Biochemist: The target is a peptidylprolyl isomerase from Candidatus Vesicomyosocius, possibly just one domain: MSIKVNQVQISDDDVFQEMQYQTDAINVKEVIFKAAQALVVQQLLLQAVGIKKNTPNEEDKINKLLSDNIVIPTASVEFCKRYYDNNKIKFLDKERGETLPFEMVKVHIKEYLQNQSTISSINEYIKTLAVDANIQGFDFKDPSVTNIKI

The starting design is a 70-residue minibinder: DFLFDLREYMEPIAEAARRSDAPEVARLIREAARAKGRSPREVFLRVGNAFSPRLQARLVYRLGLFNPNN

Predicted complex (target, then binder):
Amino acid sequence: MSIKVNQVQISDDDVFQEMQYQTDAINVKEVIFKAAQALVVQQLLLQAVGIKKNTPNEEDKINKLLSDNIVIPTASVEFCKRYYDNNKIKFLDKERGETLPFEMVKVHIKEYLQNQSTISSINEYIKTLAVDANIQGFDFKDPSVTNIKI
Amino acid sequence: DFLFDLREYMEPIAEAARRSDAPEVARLIREAARAKGRSPREVFLRVGNAFSPRLQARLVYRLGLFNPNN
């Protein structure tokens, strides 16, 4: 059974082709799920903008959609300090045998934590799109629904 | 540890990102991760804020960075 996102079909061949980009996978079931997930997400974003794949300015339109709908909180200095204090072994300077001072790594911790928030925020936004969509043959919460055999 | 060296991968990743070439960025992130004994997630967490929102979304799902039960 092929995957459909509303009225648009995603073929087994599309999934097979996308699997080639999941090159670090050990579990075939997980590779199939991740490939299907990537294609479903792409289709949800295209439909949220109201365009077809390869429409002119597709990239800019999707960037604007995501920028308008995703809010990534700034990691406070207090949150960064808490991460530093709870993870000091990660900041060991092996050359000196000393822990790197917080002030030296503060900006990097902030960027790291904001990138963690980015992953979560993108996923939460995609879930809101998925709730309003009729998705057949795929389920974000249940990989066993993805029935594509290799 | 936290600031592991990515210097040799930074420009190739940036070049692929300028082209919005998500498969190539993902391949380079995986290559860097393997070379440095890290996960693709750790490399993304070091470089990901330099990418456009669409490229970030494509990479999150291409690299398998999100558990569907979160």

Where does it sit?

Structural biologist: On a mostly helical surface, which includes the target's Phe91 and its stretch from His108 to Ile126, with acidic residues such as Asp24 and Glu59 elsewhere in the site. All structures and binding outcomes here come from computer models, not measurements. Each round mutates the template, meaning the best design so far, and is compared with it.

Biochemist: With alanine in place of Pro53 and histidine in place of Arg62, how well does it bind?

Structural biologist: Less well, the model predicts. Both lie in the binder's fourth helix. Ala53 loses proline's packing against the target's Asn63 and Leu66. His62 trades a salt bridge to target Glu18 and contact with Tyr21 for a hydrogen bond to Glu59. Either could be responsible.

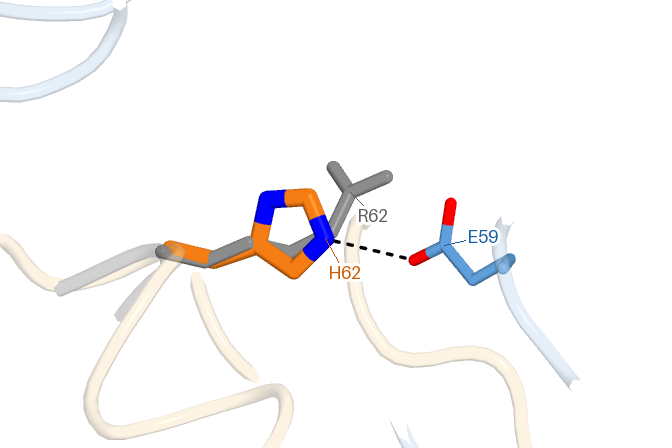
Histidine (orange) in place of Arg62 (gray) near target Glu59 (blue), with the old binder laid onto the new pose. The close-ups each come from a single predicted structure, whose polar contacts are dashed; the text follows the consensus of the predictions, so the two can differ.

Biochemist: Does lysine in place of Asp1, with leucine in place of Phe2, leave less affinity?

Structural biologist: Yes, far less is predicted. In the binder's opening loop, Phe2 nestles among the target's Lys90, Phe91, His108, Ile109 and Tyr112, with a backbone hydrogen bond to Lys90. Leucine loses Lys90 and His108. Lys1 rests against Lys90, which Asp1 only grazed.

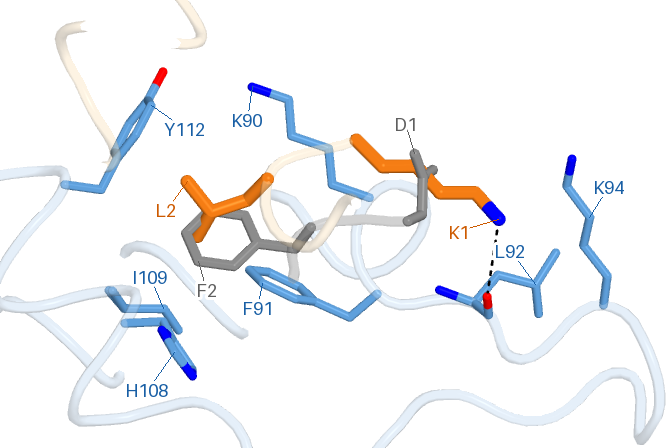
Lysine in place of Asp1 and leucine in place of Phe2, near target Lys90, Phe91 and Tyr112.

Biochemist: Is methionine in place of Phe2, with leucine in place of Tyr61, an improvement?

Structural biologist: No, a predicted regression. Met2 reaches the target's Tyr83 and hydrogen-bonds to His108 through its backbone, but loses Lys90 and Ile109. In the fourth helix, Leu61 meets target Leu66, giving up tyrosine's packing against Gln37, Ala38 and Val41 and its hydrogen bond to Asn123.

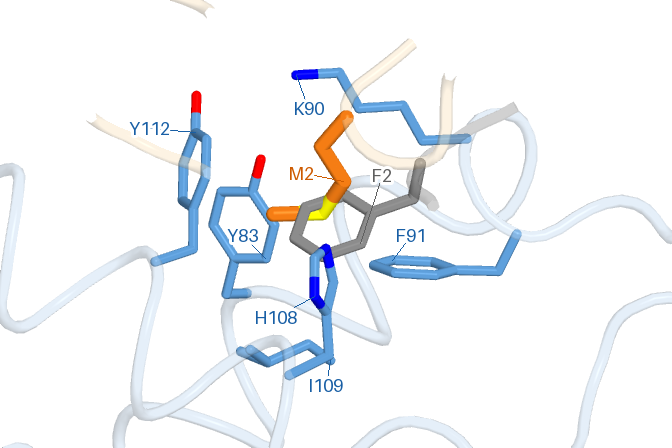
Methionine in place of Phe2, among target Tyr83, Phe91, His108 and Tyr112.

Biochemist: How does leucine in place of Phe2 fare alone?

Structural biologist: Much worse, by prediction. Of the target pocket, it keeps only Phe91 and Tyr112. I infer that this aromatic-rich site suits a broad, flat ring better than a short branched chain.

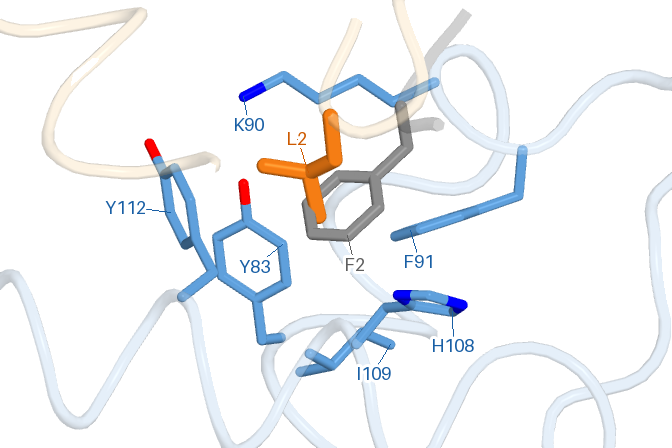
Leucine in place of Phe2, near target Phe91, His108 and Tyr112.

Biochemist: Does serine in place of Pro53 retain less affinity?

Structural biologist: Yes, much less in the model. Serine only brushes the target's Asn63 and loses Leu66. Like alanine, it lacks the ring that probably provides both packing and rigidity at the start of this helix.

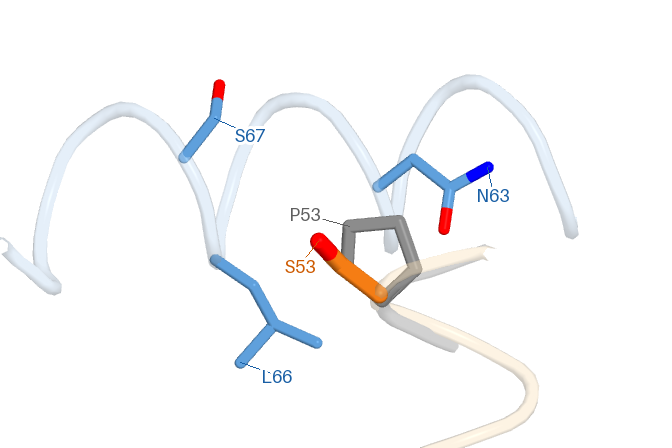
Serine in place of Pro53, near target Asn63, Leu66 and Ser67.

Biochemist: Does proline in place of Ser52 improve binding?

Structural biologist: No, it is predicted to weaken it. This loop serine only skims the target's Glu59 and Asn63, and proline makes no lasting contact. Such a small difference explains little; proline may constrain the turn into the helix.

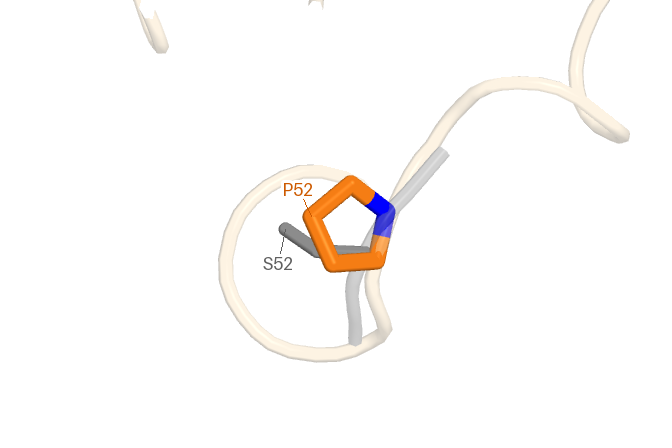
Proline in place of Ser52, with the old binder laid onto the new pose and no target residue close enough to draw.

Biochemist: What about tyrosine in place of Arg41 and histidine in place of Leu45?

Structural biologist: Binding is expected to be far poorer, and no reliable pose emerges. Both are in the third helix. Arg41 hardly meets the target, whereas the binder's Leu45 lies against target Tyr112, Asn115 and Gln116. Polar histidine may suit that spot badly, but the mutations aren't separated.

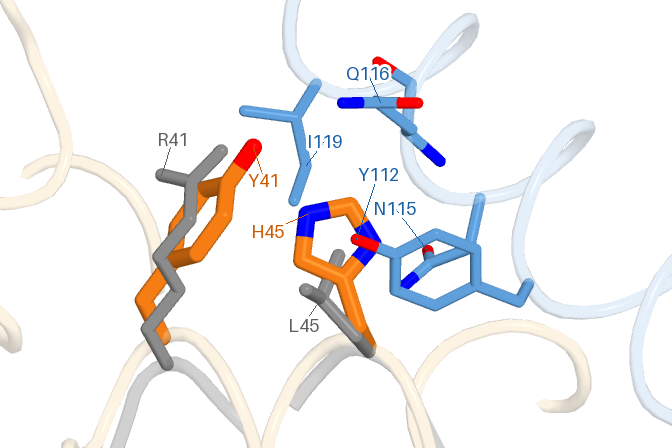
Tyrosine in place of Arg41 and histidine in place of Leu45, near target Tyr112, Asn115, Gln116 and Ile119.

Biochemist: Is affinity lower with tryptophan in place of Val60?

Structural biologist: Yes, far lower by prediction, with no trustworthy pose. Val60, in the fourth helix, sits against the target's Ile119. There is probably no room for tryptophan's double ring.

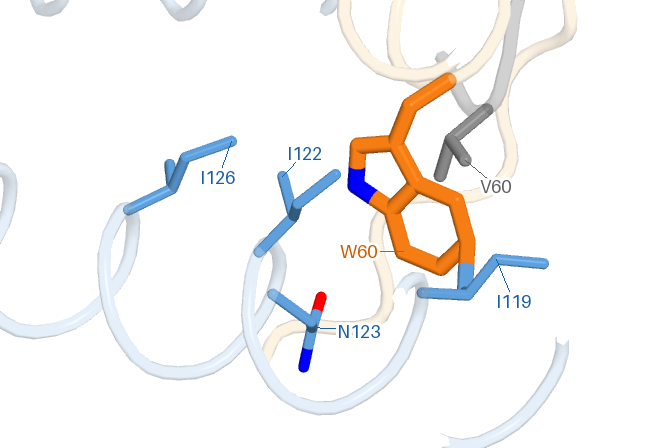
Tryptophan in place of Val60, near target Ile119, Ile122, Asn123 and Ile126.

Biochemist: Is glutamine in place of Asn70 an improvement?

Structural biologist: No, a computed step back. The binder's last residue loses its backbone hydrogen bond to target Lys127. Contacts also change far from the tail, so the cause is unclear.

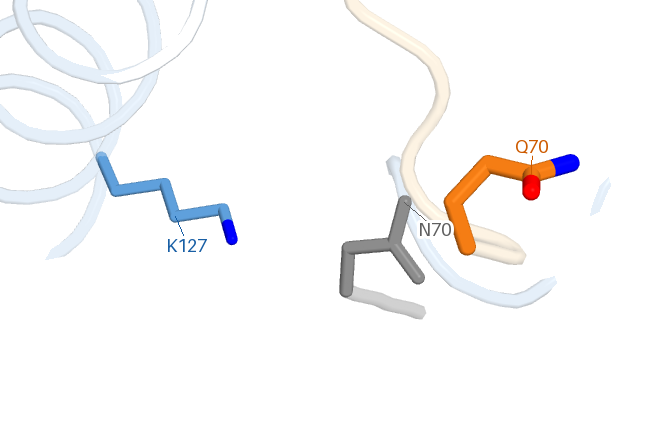
Glutamine in place of Asn70, near target Lys127.

Biochemist: How well does it bind with leucine in place of Arg46 and alanine in place of Arg62?

Structural biologist: Less well, as modelled. In the third helix, Leu46 finds the target's Tyr112, where arginine only grazed Asn115. Ala62 loses target Glu18 and Tyr21, and the binder shifts. Both replacements of Arg62 remove its salt bridge, which may matter, though neither comes alone.

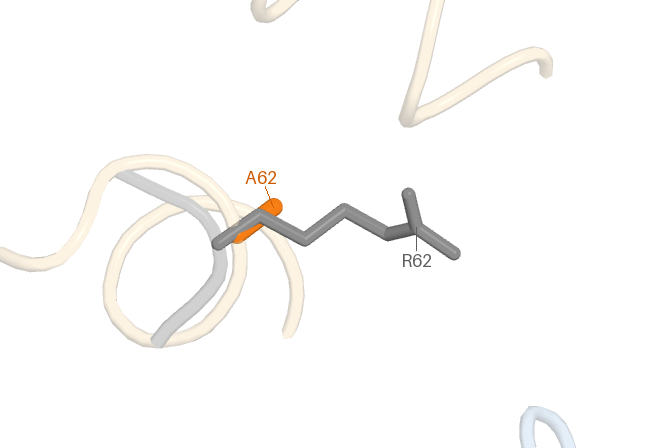
Alanine in place of Arg62, with the old binder laid onto the new pose and no target residue close enough to draw.

Biochemist: Does histidine in place of Arg30, with valine in place of Leu65, retain less affinity?

Structural biologist: Yes, much less is predicted, and the placement is uncertain. From the second helix, Arg30 forms a salt bridge with target Asp24 and a hydrogen bond to Tyr21's backbone. Leu65, in the tail, covers target Ile119. Both replacements are shorter and may not reach.

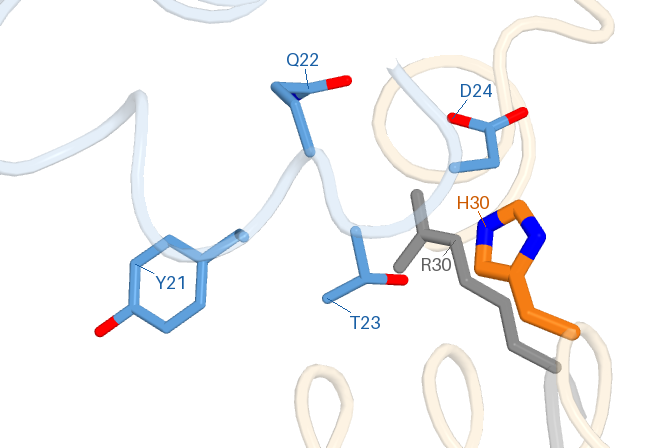
Histidine in place of Arg30, near target Tyr21 and Asp24.

Biochemist: Does tyrosine in place of Leu3, with serine in place of Asn70, improve things?

Structural biologist: No, the predicted regression is large. Tyr3 leaves the target's His108 for Leu100, the binder shifts, and its Phe2 loses target Ile109. Ser70 keeps the bond to target Lys127, so I suspect the bulkier Tyr3, without proof.

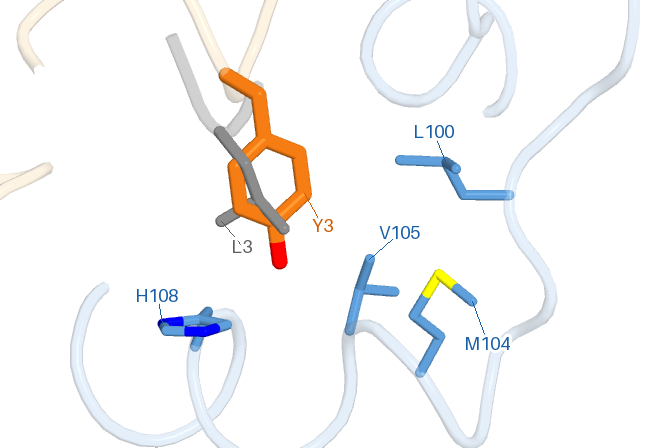
Tyrosine in place of Leu3, near target Leu100 and His108.

Biochemist: And how does it bind with alanine in place of Pro68 and glutamine in place of Asn70?

Structural biologist: Better, the model predicts, and this becomes the template. The contacts don't explain it: Ala68 loses the target's Phe140, and Gln70 only brushes Lys127. Since Gln70 alone does worse, Ala68 seems to make the difference, at least in this pairing, perhaps by freeing the tail.

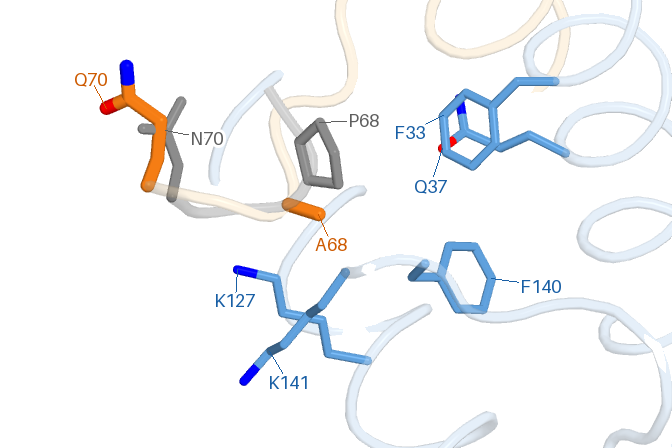
Alanine in place of Pro68 and glutamine in place of Asn70, near target Lys127 and Phe140.

Biochemist: Does alanine in place of Arg46, with leucine in place of Ala57, lower affinity?

Structural biologist: Yes, sharply, by prediction. Position 46 has little contact to lose. In the fourth helix, Leu57 touches the target's Leu45 instead of Ile122, and the binder's Tyr61 comes off target Ile126. The extra bulk may disturb how that helix sits.

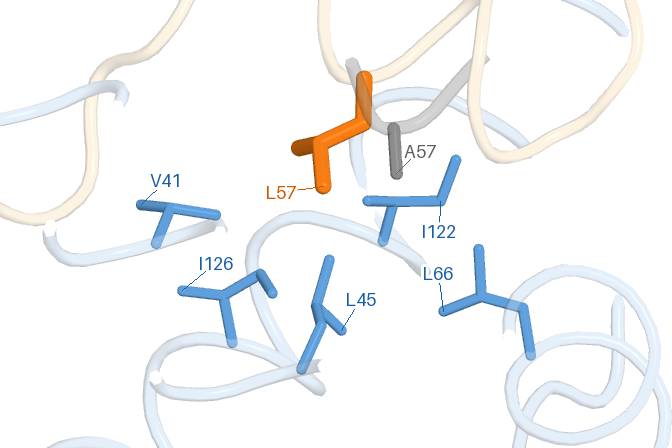
Leucine in place of Ala57, near target Leu45, Ile122 and Ile126.

Biochemist: Is leucine in place of Ala57, with tryptophan in place of Tyr61, an improvement?

Structural biologist: No, computed binding is weaker. Leu57 now touches the target's Leu66 and Ile122. Trp61 meets target Gln42 and hydrogen-bonds to Ala38's backbone, but gives up Gln37, Val41, Ile126 and Asn123. Enlarging both may crowd this face of the helix.

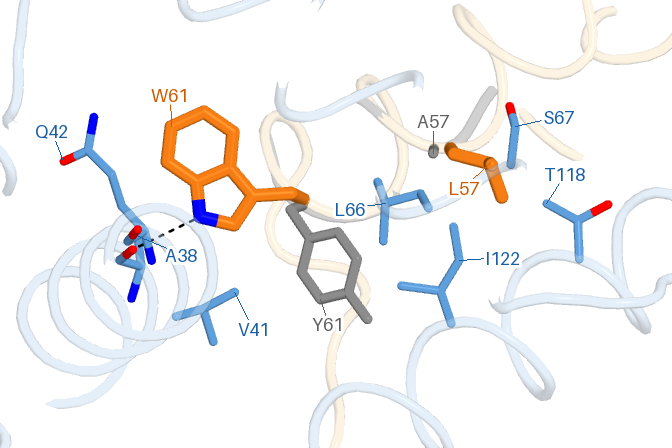
Leucine in place of Ala57 and tryptophan in place of Tyr61, near target Ala38, Gln42, Leu66 and Ile122, with the old binder laid onto the new pose.

Biochemist: How does it fare with valine in place of Phe2 and glutamine in place of Leu3?

Structural biologist: Far worse in the prediction, with no dependable pose. Valine is probably too small for Phe2's pocket, and glutamine puts a polar group where leucine lay against target His108.

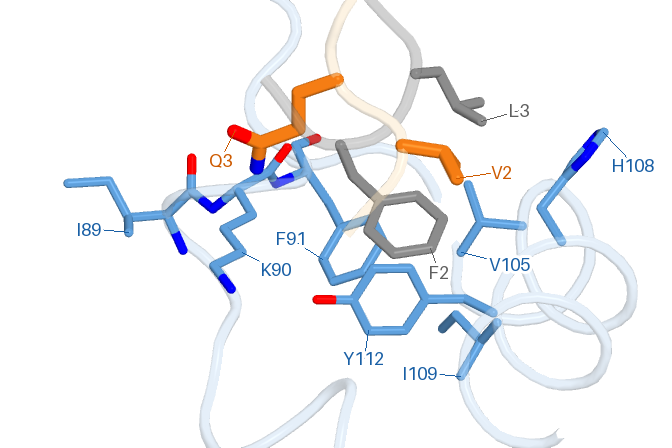
Valine in place of Phe2 and glutamine in place of Leu3, laid onto the earlier pose near target Phe91, His108 and Tyr112.

Biochemist: Does phenylalanine in place of Gln56 leave less affinity?

Structural biologist: No, more is predicted, and it joins the template. From the fourth helix, glutamine touches only the target's Thr118, while the ring spreads across Asn115, Thr118, Ile119 and Ile122. Covering that largely nonpolar patch probably explains the gain.

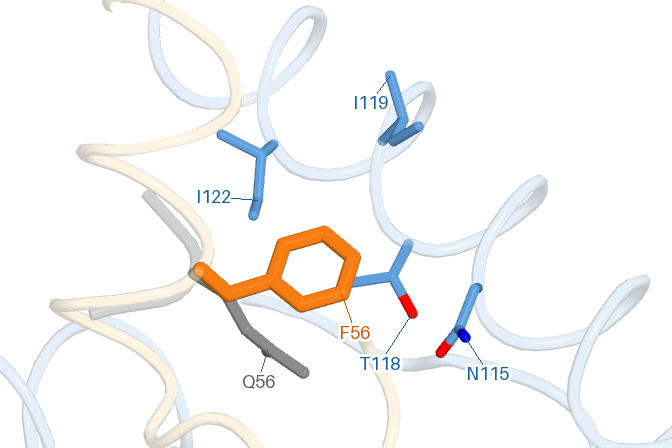
Phenylalanine in place of Gln56, near target Asn115, Thr118, Ile119 and Ile122.

Biochemist: Does methionine in place of Phe44, with lysine in place of Asn49, improve binding?

Structural biologist: No, a large predicted regression. Both are in the third helix. Lys49 keeps asparagine's contacts with the target's Glu111 and Asn115, but Met44 only grazes Ile119, where phenylalanine sat firmly. The missing ring is the likelier cause, though it isn't isolated.

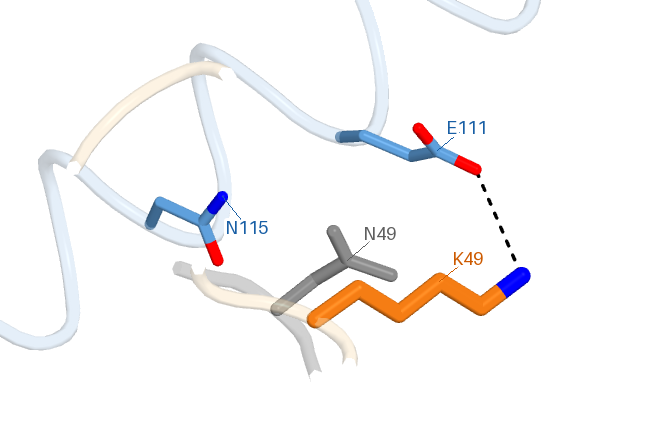
Lysine in place of Asn49, near target Glu111 and Asn115.

Biochemist: How well does it bind with tyrosine in place of Arg54 and asparagine in place of Phe66?

Structural biologist: Better, by prediction, so both are kept. In the fourth helix, Tyr54 turns the salt bridge with target Glu58 into a hydrogen bond, keeps Glu59, Ile62 and Asn63, and adds the target's Leu45. The binder's Arg58 now pairs with Glu59. In the tail, Asn66 swaps packing against target Gln37 and Asn123 for a hydrogen bond to Gln37. Either mutation could contribute.

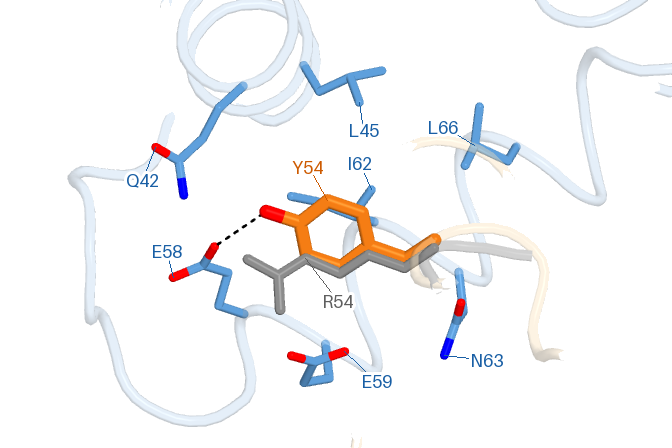
Tyrosine in place of Arg54, near target Leu45, Glu58, Glu59, Ile62 and Asn63.

Biochemist: Which design is best overall?

Structural biologist: That one, carrying Tyr54, Phe56, Asn66, Ala68 and Gln70. It is predicted to bind far better than the start, with a confidently modelled interface. Its sequence is: DFLFDLREYMEPIAEAARRSDAPEVARLIREAARAKGRSPREVFLRVGNAFSPYLFARLVYRLGLNNANQ

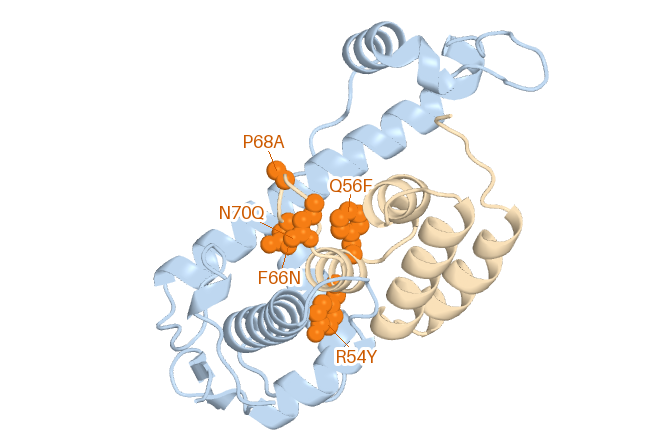
The whole final complex, with the target pale blue, the binder pale orange and the mutated side chains as orange spheres.

Biochemist: So what does this target want from a binder?

Structural biologist: The predictions favor phenylalanine at binder position 2, in the pocket around target Phe91 and Tyr112, proline at 53 against target Leu66, and phenylalanine at 56 across the Ile119 and Ile122 patch, with compact valine at 60 beside it.

Paired mutations give less certain support to the binder's nonpolar Leu3, Phe44, Leu45 and Leu65, small Ala57, and Tyr61, which both packs and hydrogen-bonds. They also suggest keeping Arg30 and Arg62 opposite target Asp24 and Glu18, and favor Tyr54 together with Asn66, and Ala68 together with Gln70.

The models argue against losing the ring at binder position 2 or 53, putting proline at 52, or adding bulk at 60 and probably 57.